# Nanobody mutations at a helical face of FlgN

The target is FlgN from Proteinivoraceae, a member of a family of flagellar export chaperones; the sequence used may cover only one domain.

Target sequence: MREIYIKKMAENLKEQTKGYKELLKYSEEKRAALVLAKMEALDSIIQQEEELIKKLGAFELERLEIQKNLANALNIPHEDLRWENLKNILKKEEQQHLQGITEELRKVIEKIADVNALNKKLLDQSLKMVQLSLNTIAGEEEKIYSKTPKPKGKGGSFLDIKA

Starting nanobody (VHH, 124 residues): QVQLVESGGGLVQTGDSLRLSCAASGRTHGIYLMGWFRQAPGKERELVAAINLLIGLTYYADFAKGRFTISRDNAKNMLYLRMSSLKPEDTAVYYCAATSGFREDLGPGDVHYWGQGTQVTVSS

Predicted complex (target, then binder):
């Protein structure tokens, strides 16, 4: 029955939107942890993020099954279930409802992408700082080994002359 | 603007393998779904495979399951399609595709950016 599957689709998309909003929250928490160099907090956030990603994957697989069932209920091939075909079948309220849900989801995904770009930049800067520190240490060690050792007692002969 | 450039197409024999590549450049933030479509002569463009860049979930058309593998190299902004056990009916122009829109039907109507396409021809 088409009404049941349209309702299930809307419910699924709302749950996905809620899940992506949580993913955005974790992305923002990762940014804060990177700025503060809190590695333990970063590990904890990544573990929670992995659990959320499994949940979102399950919701997306469910959405595909709902889409298949809706196509069957409309007696059309799965590959023909497109917005163009649906708008002549859906009530105006149903169209507006689904459009509203998907627009909110799109906005959340765009925000996640912005934060992820910032997180990548922060990581790159942190890696550059570590590499610069390692190069400075290695350079100083190289200078020490490259110097010709002075005879310990004989170097003082210039100071003795002043004396 | 996102630019997608495909490569790796060509003429192969039935049973051969082929790997398609897609280089993405430009303002790629906000793209969360990438994939491959194909269009055989006289047919409509159809989904082959897709991948969700945020959660890693992959999607395959029935004809591709077990034979084709989609993958991505995030560091290089590269998308790949490994095709094995190729058949003459796989002959088509293959397009790289990307979207920042919501996926409601996995059809070409949700695609925001297309590549120019690369020809794959599988001879008997």
């Amino acid at each position: 029955m088409r009404e049941i599957y349209i309702k299930k689709m809307a419910e699924n998309l709302k749950e996905q939107t809620k899940g992506y909003k949580e993913l955005l929250k974790y992305s923002e928490e990762k940014r804060a942890a990177l700025v503060l160099a809190k590695m333990e907090a970063l590990d904890s956030i990544i573990q929670q993020e992995e659990e959320l990603i499994k949940k979102l994957g399950a919701f997306e697989l469910e959405r595909l099954e709902i889409q298949k069932n809706l196509a069957n209920a409309l007696n059309i091939p799965h590959e023909d279930l497109r917005w163009e075909n649906l708008k002549n079948i859906l009530k105006k309220e149903e169209q507006q409802h689904l459009q509203g849900i998907t627009e909110e989801l799109r906005k959340v995904i765009e925000k996640i992408a912005d934060v992820n770009a910032l997180n990548k930049k922060l990581l790159d800067q942190s890696l550059k700082m570590v590499q610069l520190s390692l190069n400075t240490i290695a350079g100083e060690e190289e200078k020490i080994y490259s110097k010709t050792p002075k005879p310990k007692g004989k170097g003082g002969s210039f100071l003795d002359i002043k004396a | 603007q996102v630019q997608l450039v495909e490569s790796g197409g060509g003429l192969v024999q039935t049973g051969d393998s082929l790997r398609l590549s897609c280089a993405a450049s430009g303002r790629t933030h906000g793209i969360y779904l990438m994939g491959w479509f194909r269009q055989a002569p006289g047919k409509e463009r159809e989904l082959v495979a897709a991948i969700n860049l945020l959660i890693g979930l992959t999607y395959y058309a029935d004809f591709a399951k077990g034979r084709f593998t989609i993958s991505r190299d995030n560091a290089k902004n590269m998308l790949y399609l490994r095709m094995s056990s190729l058949k003459p009916e796989d002959t088509a122009v293959y397009y790289c595709a990307a979207t920042s829109g919501f996926r409601e039907d996995l059809g070409p109507g949700d695609v925001h950016y297309w590549g120019q396409g690369t020809q794959v021809t599988v001879s008997s």

The site is mostly helical, combining nonpolar target residues such as L13, Y20, L56 and I109 with charged E60 and R63, next to a loop bearing R82, W83 and E84. Numbering is sequential along each chain and follows no antibody scheme. All structures and binding effects here are computed, and none has been measured.

At the start, the nanobody's CDR1 rests Y32 on target I109. Its CDR2 lays L54, I55 and L57 across the helices, while N52 and Y59 hydrogen-bond to target Y20 and E60, respectively. In CDR3, F102 meets target L13 and L105, E104 makes a backbone hydrogen bond to target R63, and D105 lies against target R82. Each round mutates the best design so far, called the incumbent, and is compared with it.

## CDR2 and the flanks of CDR3

Round 1 makes L54G and I55L, and predicted affinity falls sharply. Binder L54 originally packs against target Y20 and I109, and binder I55 against target Y20, I53 and L56. The variant cannot be placed with confidence. Removing one nonpolar side chain and reshaping its neighbour probably undermines the cover over target Y20, though their shares cannot be separated.

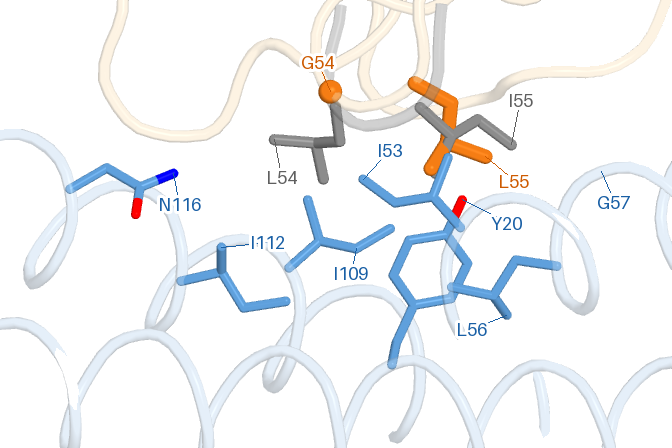
L54G and I55L on the earlier pose near target Y20, I53, L56 and I109, with old side chains gray, new ones orange and target residues blue. Only one of the repeated predictions is pictured each time, with dashes for its possible hydrogen bonds; the description keeps to bonds found in a majority of the models.

With S100F and L106E in round 2, predicted affinity falls. Binder position 100 only grazes target R106 before and after, and the new glutamate just reaches target W83, where leucine had no steady partner. The pose shifts: binder H29 gains target D114, but binder E104 and D105 lose their hold on target R63 and R82, and binder E44 nears the like-charged target E79. These indirect changes may account for the decline.

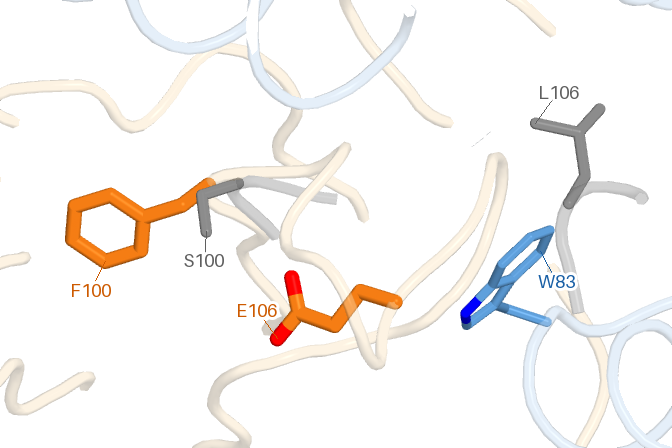
L106E and S100F beside target W83, with the old binder laid onto the new pose.

Round 3 introduces G109A alone. Predicted affinity rises, and the variant becomes the incumbent. Neither residue touches the target steadily. In a shifted pose, binder H29 reaches target A117 and binder F102 reaches target R106, although binder R103 also nears that arginine and binder N52 loses its bond to target Y20. Alanine may restrain the loop, but the contacts offer no clear explanation.

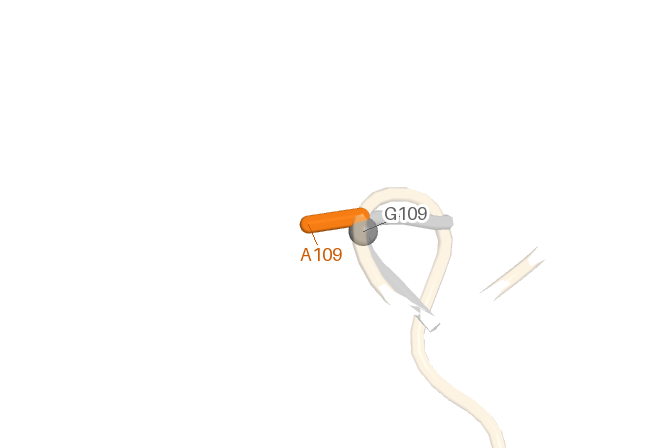
G109A with the old binder laid onto the new pose, no target residue being close enough to draw.

G107Q and P108R, in round 4, bring a steep fall in predicted affinity. Both original residues merely brush target R82. The glutamine packs against target L81 and forms a backbone hydrogen bond with it, but the new arginine sits near the positive R82. As the pose moves, binder D105 loses its packing on R82 and the incumbent's hydrogen bond to the target W83 backbone. Repulsion and an altered loop shape are both plausible causes.

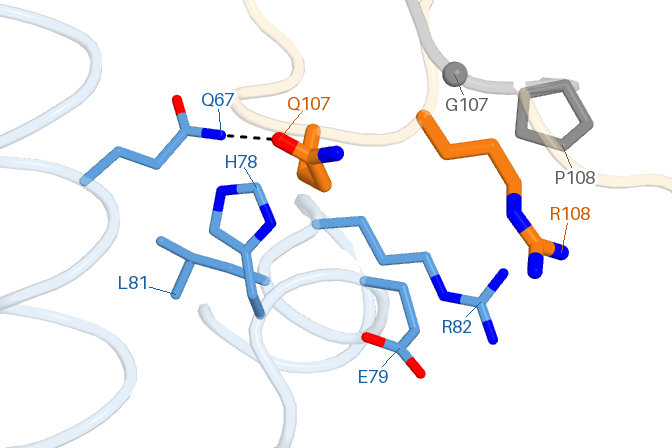
G107Q and P108R near target L81 and R82, with the old binder laid onto the new pose.

## Contacts around target E60 and R82

Round 5 pairs I55R with D105A, and predicted affinity falls far below the incumbent's. Binder I55 had packed on target Y20, I53, L56 and E60, while binder D105 held target R82 and W83. No reliable pose emerges. A charge on a largely nonpolar patch and the loss of the aspartate could each contribute.

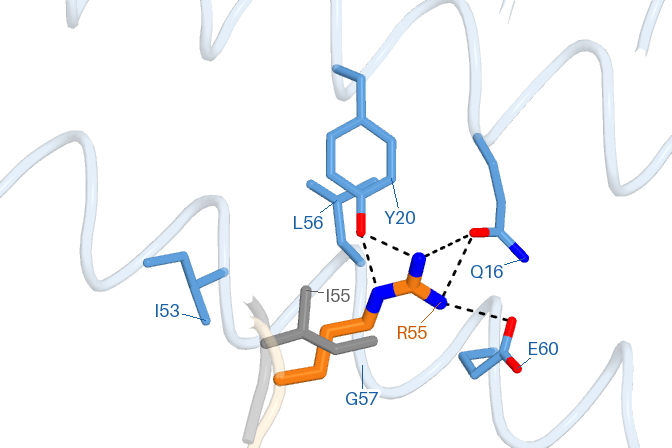
I55R among target Y20, I53, L56 and E60.

Predicted affinity also falls heavily with G30P and Y59K in round 6. Binder G30 had skimmed target A113, and binder Y59 had hydrogen-bonded to target E60 while packing on target L64. The variant's placement is uncertain. Lysine could in principle pair with E60, but it lacks the ring's flat surface, and proline may distort CDR1.

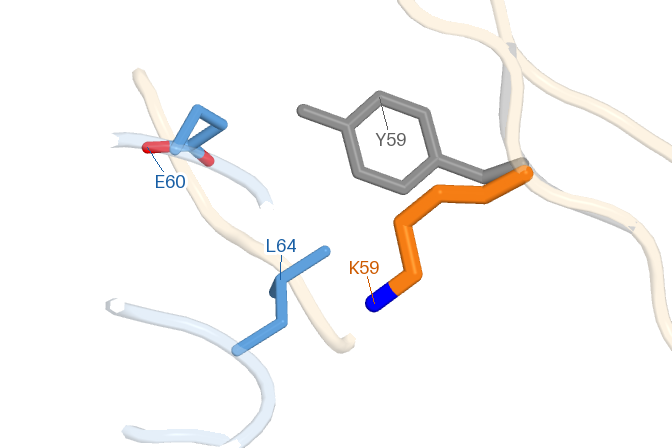
Y59K on the earlier pose, beside target E60 and L64.

In round 7, Y59H and D105Y produce a large fall in predicted affinity. The shorter histidine keeps neither of binder Y59's contacts. The new tyrosine gives up target R82 and W83 and only brushes target R63 and Q67 in a shifted pose. Weakening both attachments together probably explains the size of the change.

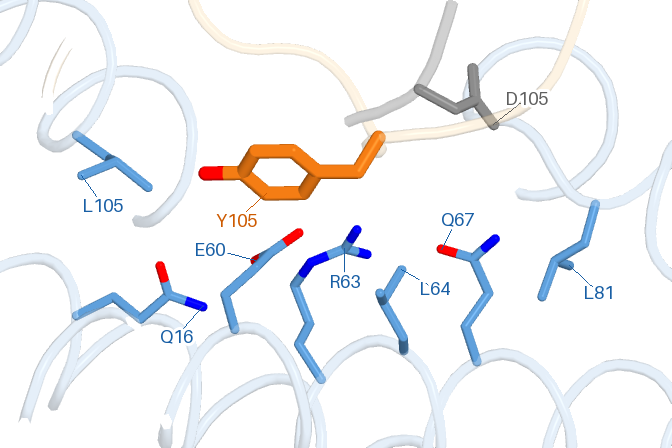
D105Y near target E60, R63, L64 and Q67.

Round 8 tests D105L by itself, and predicted affinity falls. Leucine finds no steady partner in place of target R82 and W83, and binder F102 slips off target T102 and R106. Leucine is close to aspartate in size but its side chain cannot accept a hydrogen bond, which suggests that the polar group matters here.

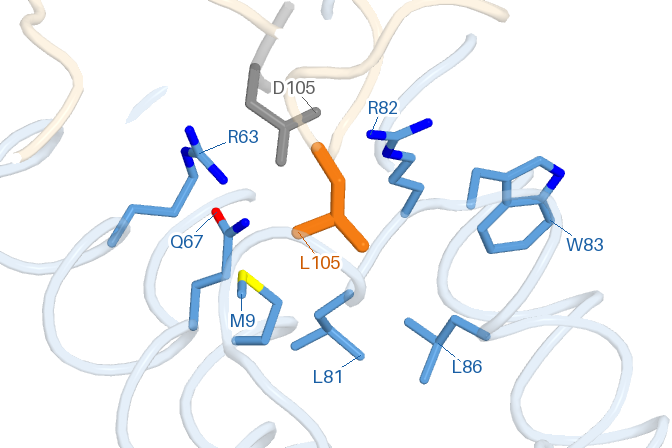
D105L near target R63, R82 and W83, with the old binder laid onto the new pose.

## The central helix and its neighbours

Round 9 combines G56R and E104L; predicted affinity rises, and both mutations join G109A in the incumbent. Where glycine had no steady contact, binder R56 forms a salt bridge with target E50 and packs on target I53. Binder E104 had bonded through its backbone to target R63 and lain against target W83, whereas L104 makes its backbone bond and its packing with target E60. The pose shifts, bringing binder F102 onto target L13 and breaking binder Y59's bond to E60. The salt bridge and the removal of a negative charge near E60 may both help.

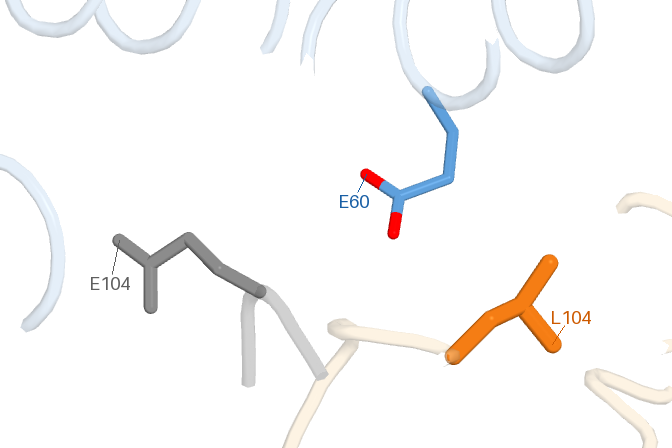
E104L beside target E60, with the old binder laid onto the new pose.

I55K and F102Y follow in round 10, and predicted affinity falls markedly. Lysine loses the isoleucine's packing on target Y20 and L56. Tyrosine keeps the phenylalanine's contacts with target L13, T102 and L105 but not I109, and binder R103 leaves target R63 and W83. Both mutations add polarity against nonpolar surface, a likely reason for the result.

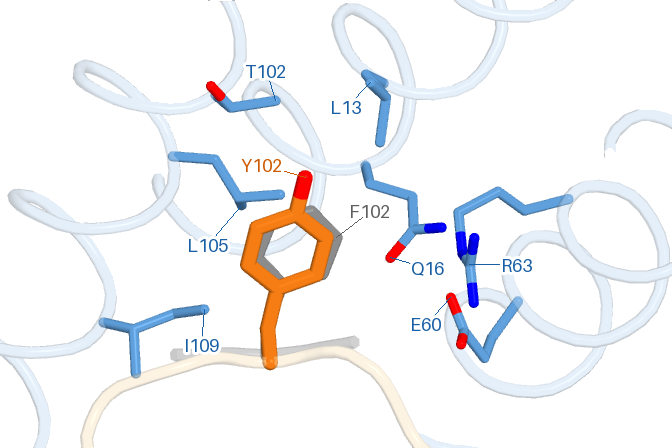
F102Y among target L13, T102, L105 and I109.

Predicted affinity falls when round 11 makes the single mutation R56L. Leucine retains neither the salt bridge to target E50 nor the packing on target I53, and binder F102 loses target L13. This supports a contribution from the arginine, whose length and charge suit a glutamate at the edge of the site.

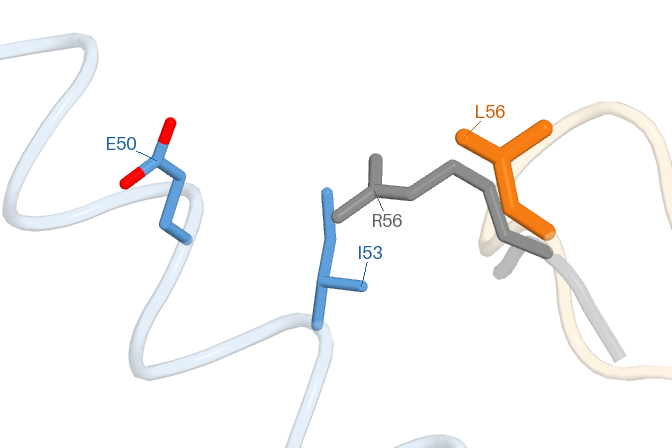
R56L beside target E50 and I53.

Round 12 makes G107R, and predicted affinity again falls. Glycine had lightly touched target R82 and E84. Arginine packs against R82, bringing positive charges together, while binder F102 loses target L13. Repulsion or the loss of glycine's flexibility may outweigh the added packing.

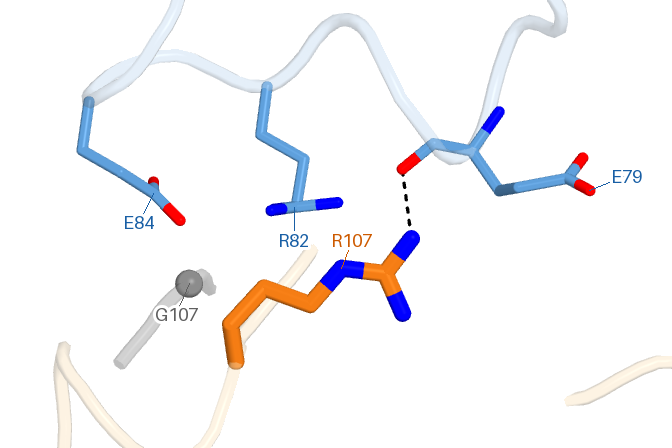
G107R near target E79, R82 and E84.

## CDR1 and the helix bearing target I109

Y32D and L106S lower predicted affinity in round 13. Binder Y32 had packed on target I109 and A113 and hydrogen-bonded to target N116; aspartate keeps only I109. Serine loses the leucine's faint contact with target R82. The pose shifts, restoring binder L54's contact with target I109 and binder Y59's bond to target E60, but taking binder H29 off target A117.

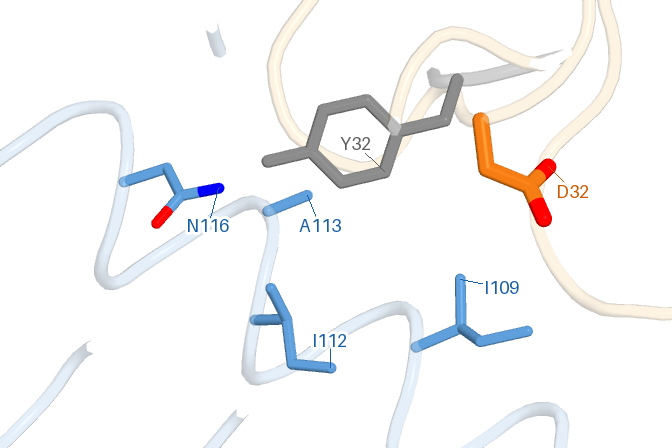
Y32D near target I109, A113 and N116.

Round 14 tries Y32V alone, and predicted affinity is essentially unchanged, so the incumbent stays. Valine merely grazes target I109, but the pose shifts and binder L54 and Y59 recover the same contacts as in round 13, perhaps compensating. The tyrosine therefore appears replaceable, and the previous decline more likely reflects the aspartate's charge, L106S, or both.

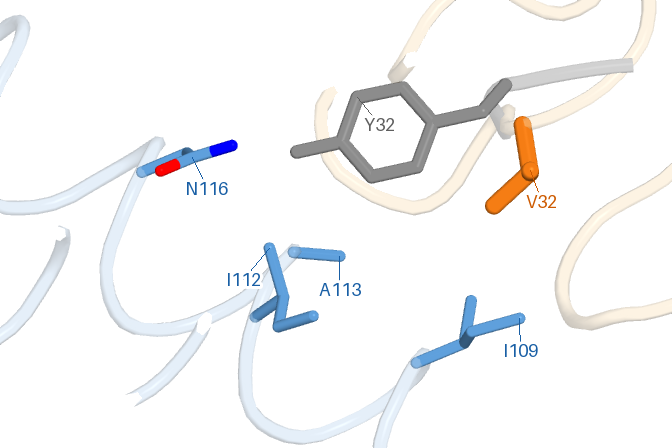
Y32V near target I109, A113 and N116.

## The surface from target L13 to L23

Round 15 repeats L54G and I55L on the present incumbent, and predicted affinity falls sharply once more. Here binder L54 had covered target Y20 and L23, and binder I55 target Y20 and L56. Again there is no dependable pose, suggesting that the intervening mutations have not relieved the need for this packing.

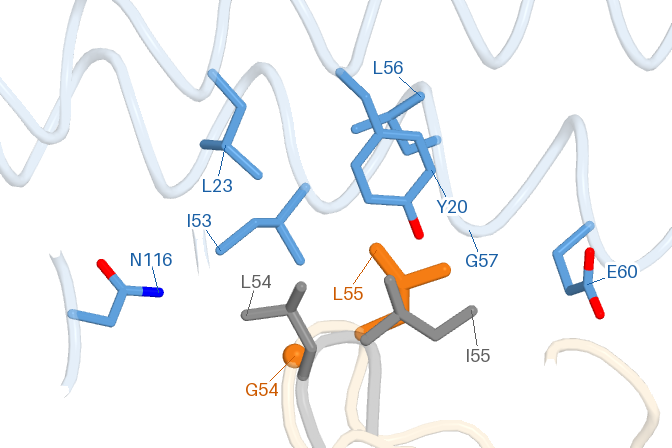
L54G and I55L near target Y20, L23, I53 and L56.

For L54F and L106K, in round 16, the fall in predicted affinity is large. The leucines had packed on target Y20 and L23 and brushed target R82, respectively, and the variant has no trustworthy placement. Phenylalanine may be too bulky, or lysine may be repelled by R82.

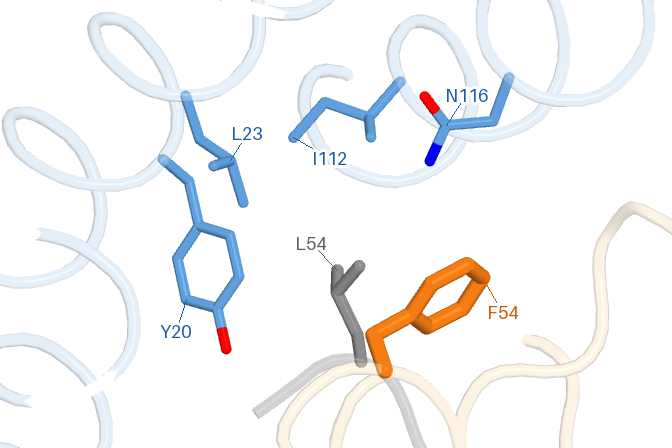
L54F on the earlier pose, near target Y20, L23, I112 and N116.

Round 17 makes F102K and G107N, and predicted affinity falls a long way. Lysine abandons the phenylalanine's contacts with target L13, T102, L105 and I109 to lie against target E110. Asparagine exchanges light contact with target R82 and E84 for light contact with target L81. The pose shifts and binder R103 leaves target R63 and W83. Vacating the nonpolar patch is a likely cost.

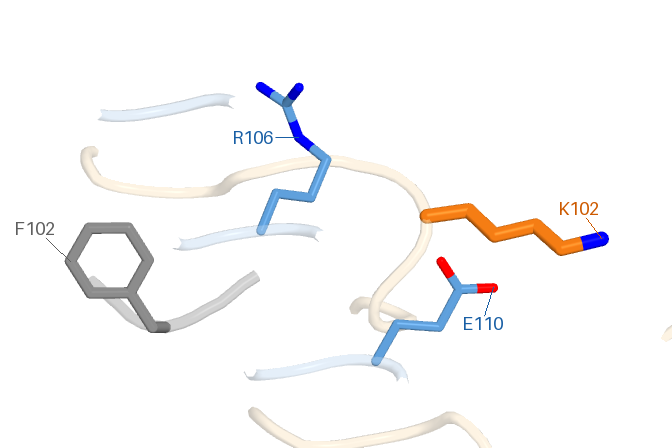
F102K near target R106 and E110, with the old binder laid onto the new pose.

With S100F and R103W in round 18, predicted affinity rises, and both mutations are kept. Binder F100 has no steady contact, where serine had grazed target R106. Binder W103 retains the arginine's packing on target R63 and W83 and extends it to target L13, E60 and L105. Binder F102 moves from target L13 and L105 to target Y20, and binder D105 regains target R82 and W83. The tryptophan plausibly helps by filling nonpolar space and removing a positive charge beside R63, although it is not tested alone.

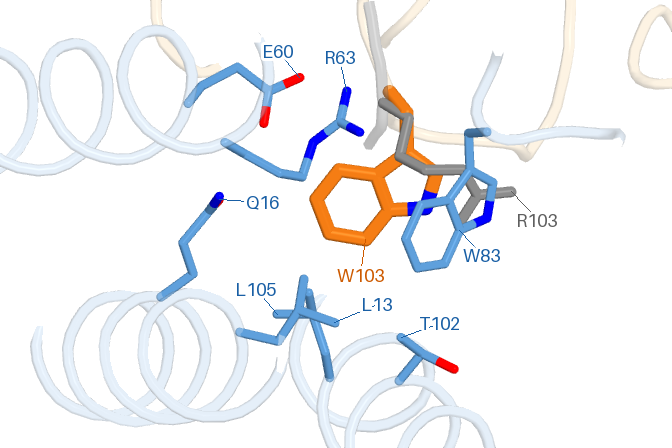
R103W among target L13, E60, R63, W83 and L105.

## The resulting complex

The round 18 design, carrying G56R, S100F, R103W, E104L and G109A, is the best overall. Its modelled interface is confident and its predicted affinity far exceeds that of the start.

Final nanobody: QVQLVESGGGLVQTGDSLRLSCAASGRTHGIYLMGWFRQAPGKERELVAAINLLIRLTYYADFAKGRFTISRDNAKNMLYLRMSSLKPEDTAVYYCAATFGFWLDLGPADVHYWGQGTQVTVSS

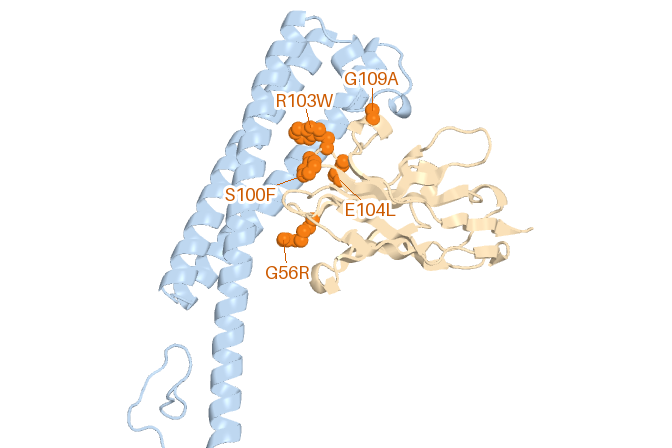
The final complex, with the target pale blue, the binder pale orange and side chains that differ from the start as orange spheres.

## What the predictions favor at this site

The predictions favor a nonpolar core. Binder L54 and I55 cover target Y20 with L23 and L56, and binder L57 and Y59 continue along the helix to target L61 and L64. Binder F102 bridges target Y20 and I109, W103 fills the space between target L13, W83 and L105, and an uncharged L104 lies against target E60. The evidence for these choices comes from paired mutations or, for binder L57, from contacts alone.

Around that core, the models favor specific polar partners: arginine at binder position 56 for target E50, and aspartate at 105, which in the final complex forms a salt bridge with target R63 and hydrogen-bonds to target Q67 and the W83 backbone. Alanine is preferred to glycine at binder position 109, where it ends up making a backbone hydrogen bond to target E84. Binder position 32 accepts tyrosine or valine.

The predictions argue against charged side chains at binder positions 55 and 102, removing or enlarging L54, replacing Y59 or D105, and placing positive charge at binder positions 106 to 108, near target R82. Of these cautions, only those for positions 105 and 107 rest on single mutations.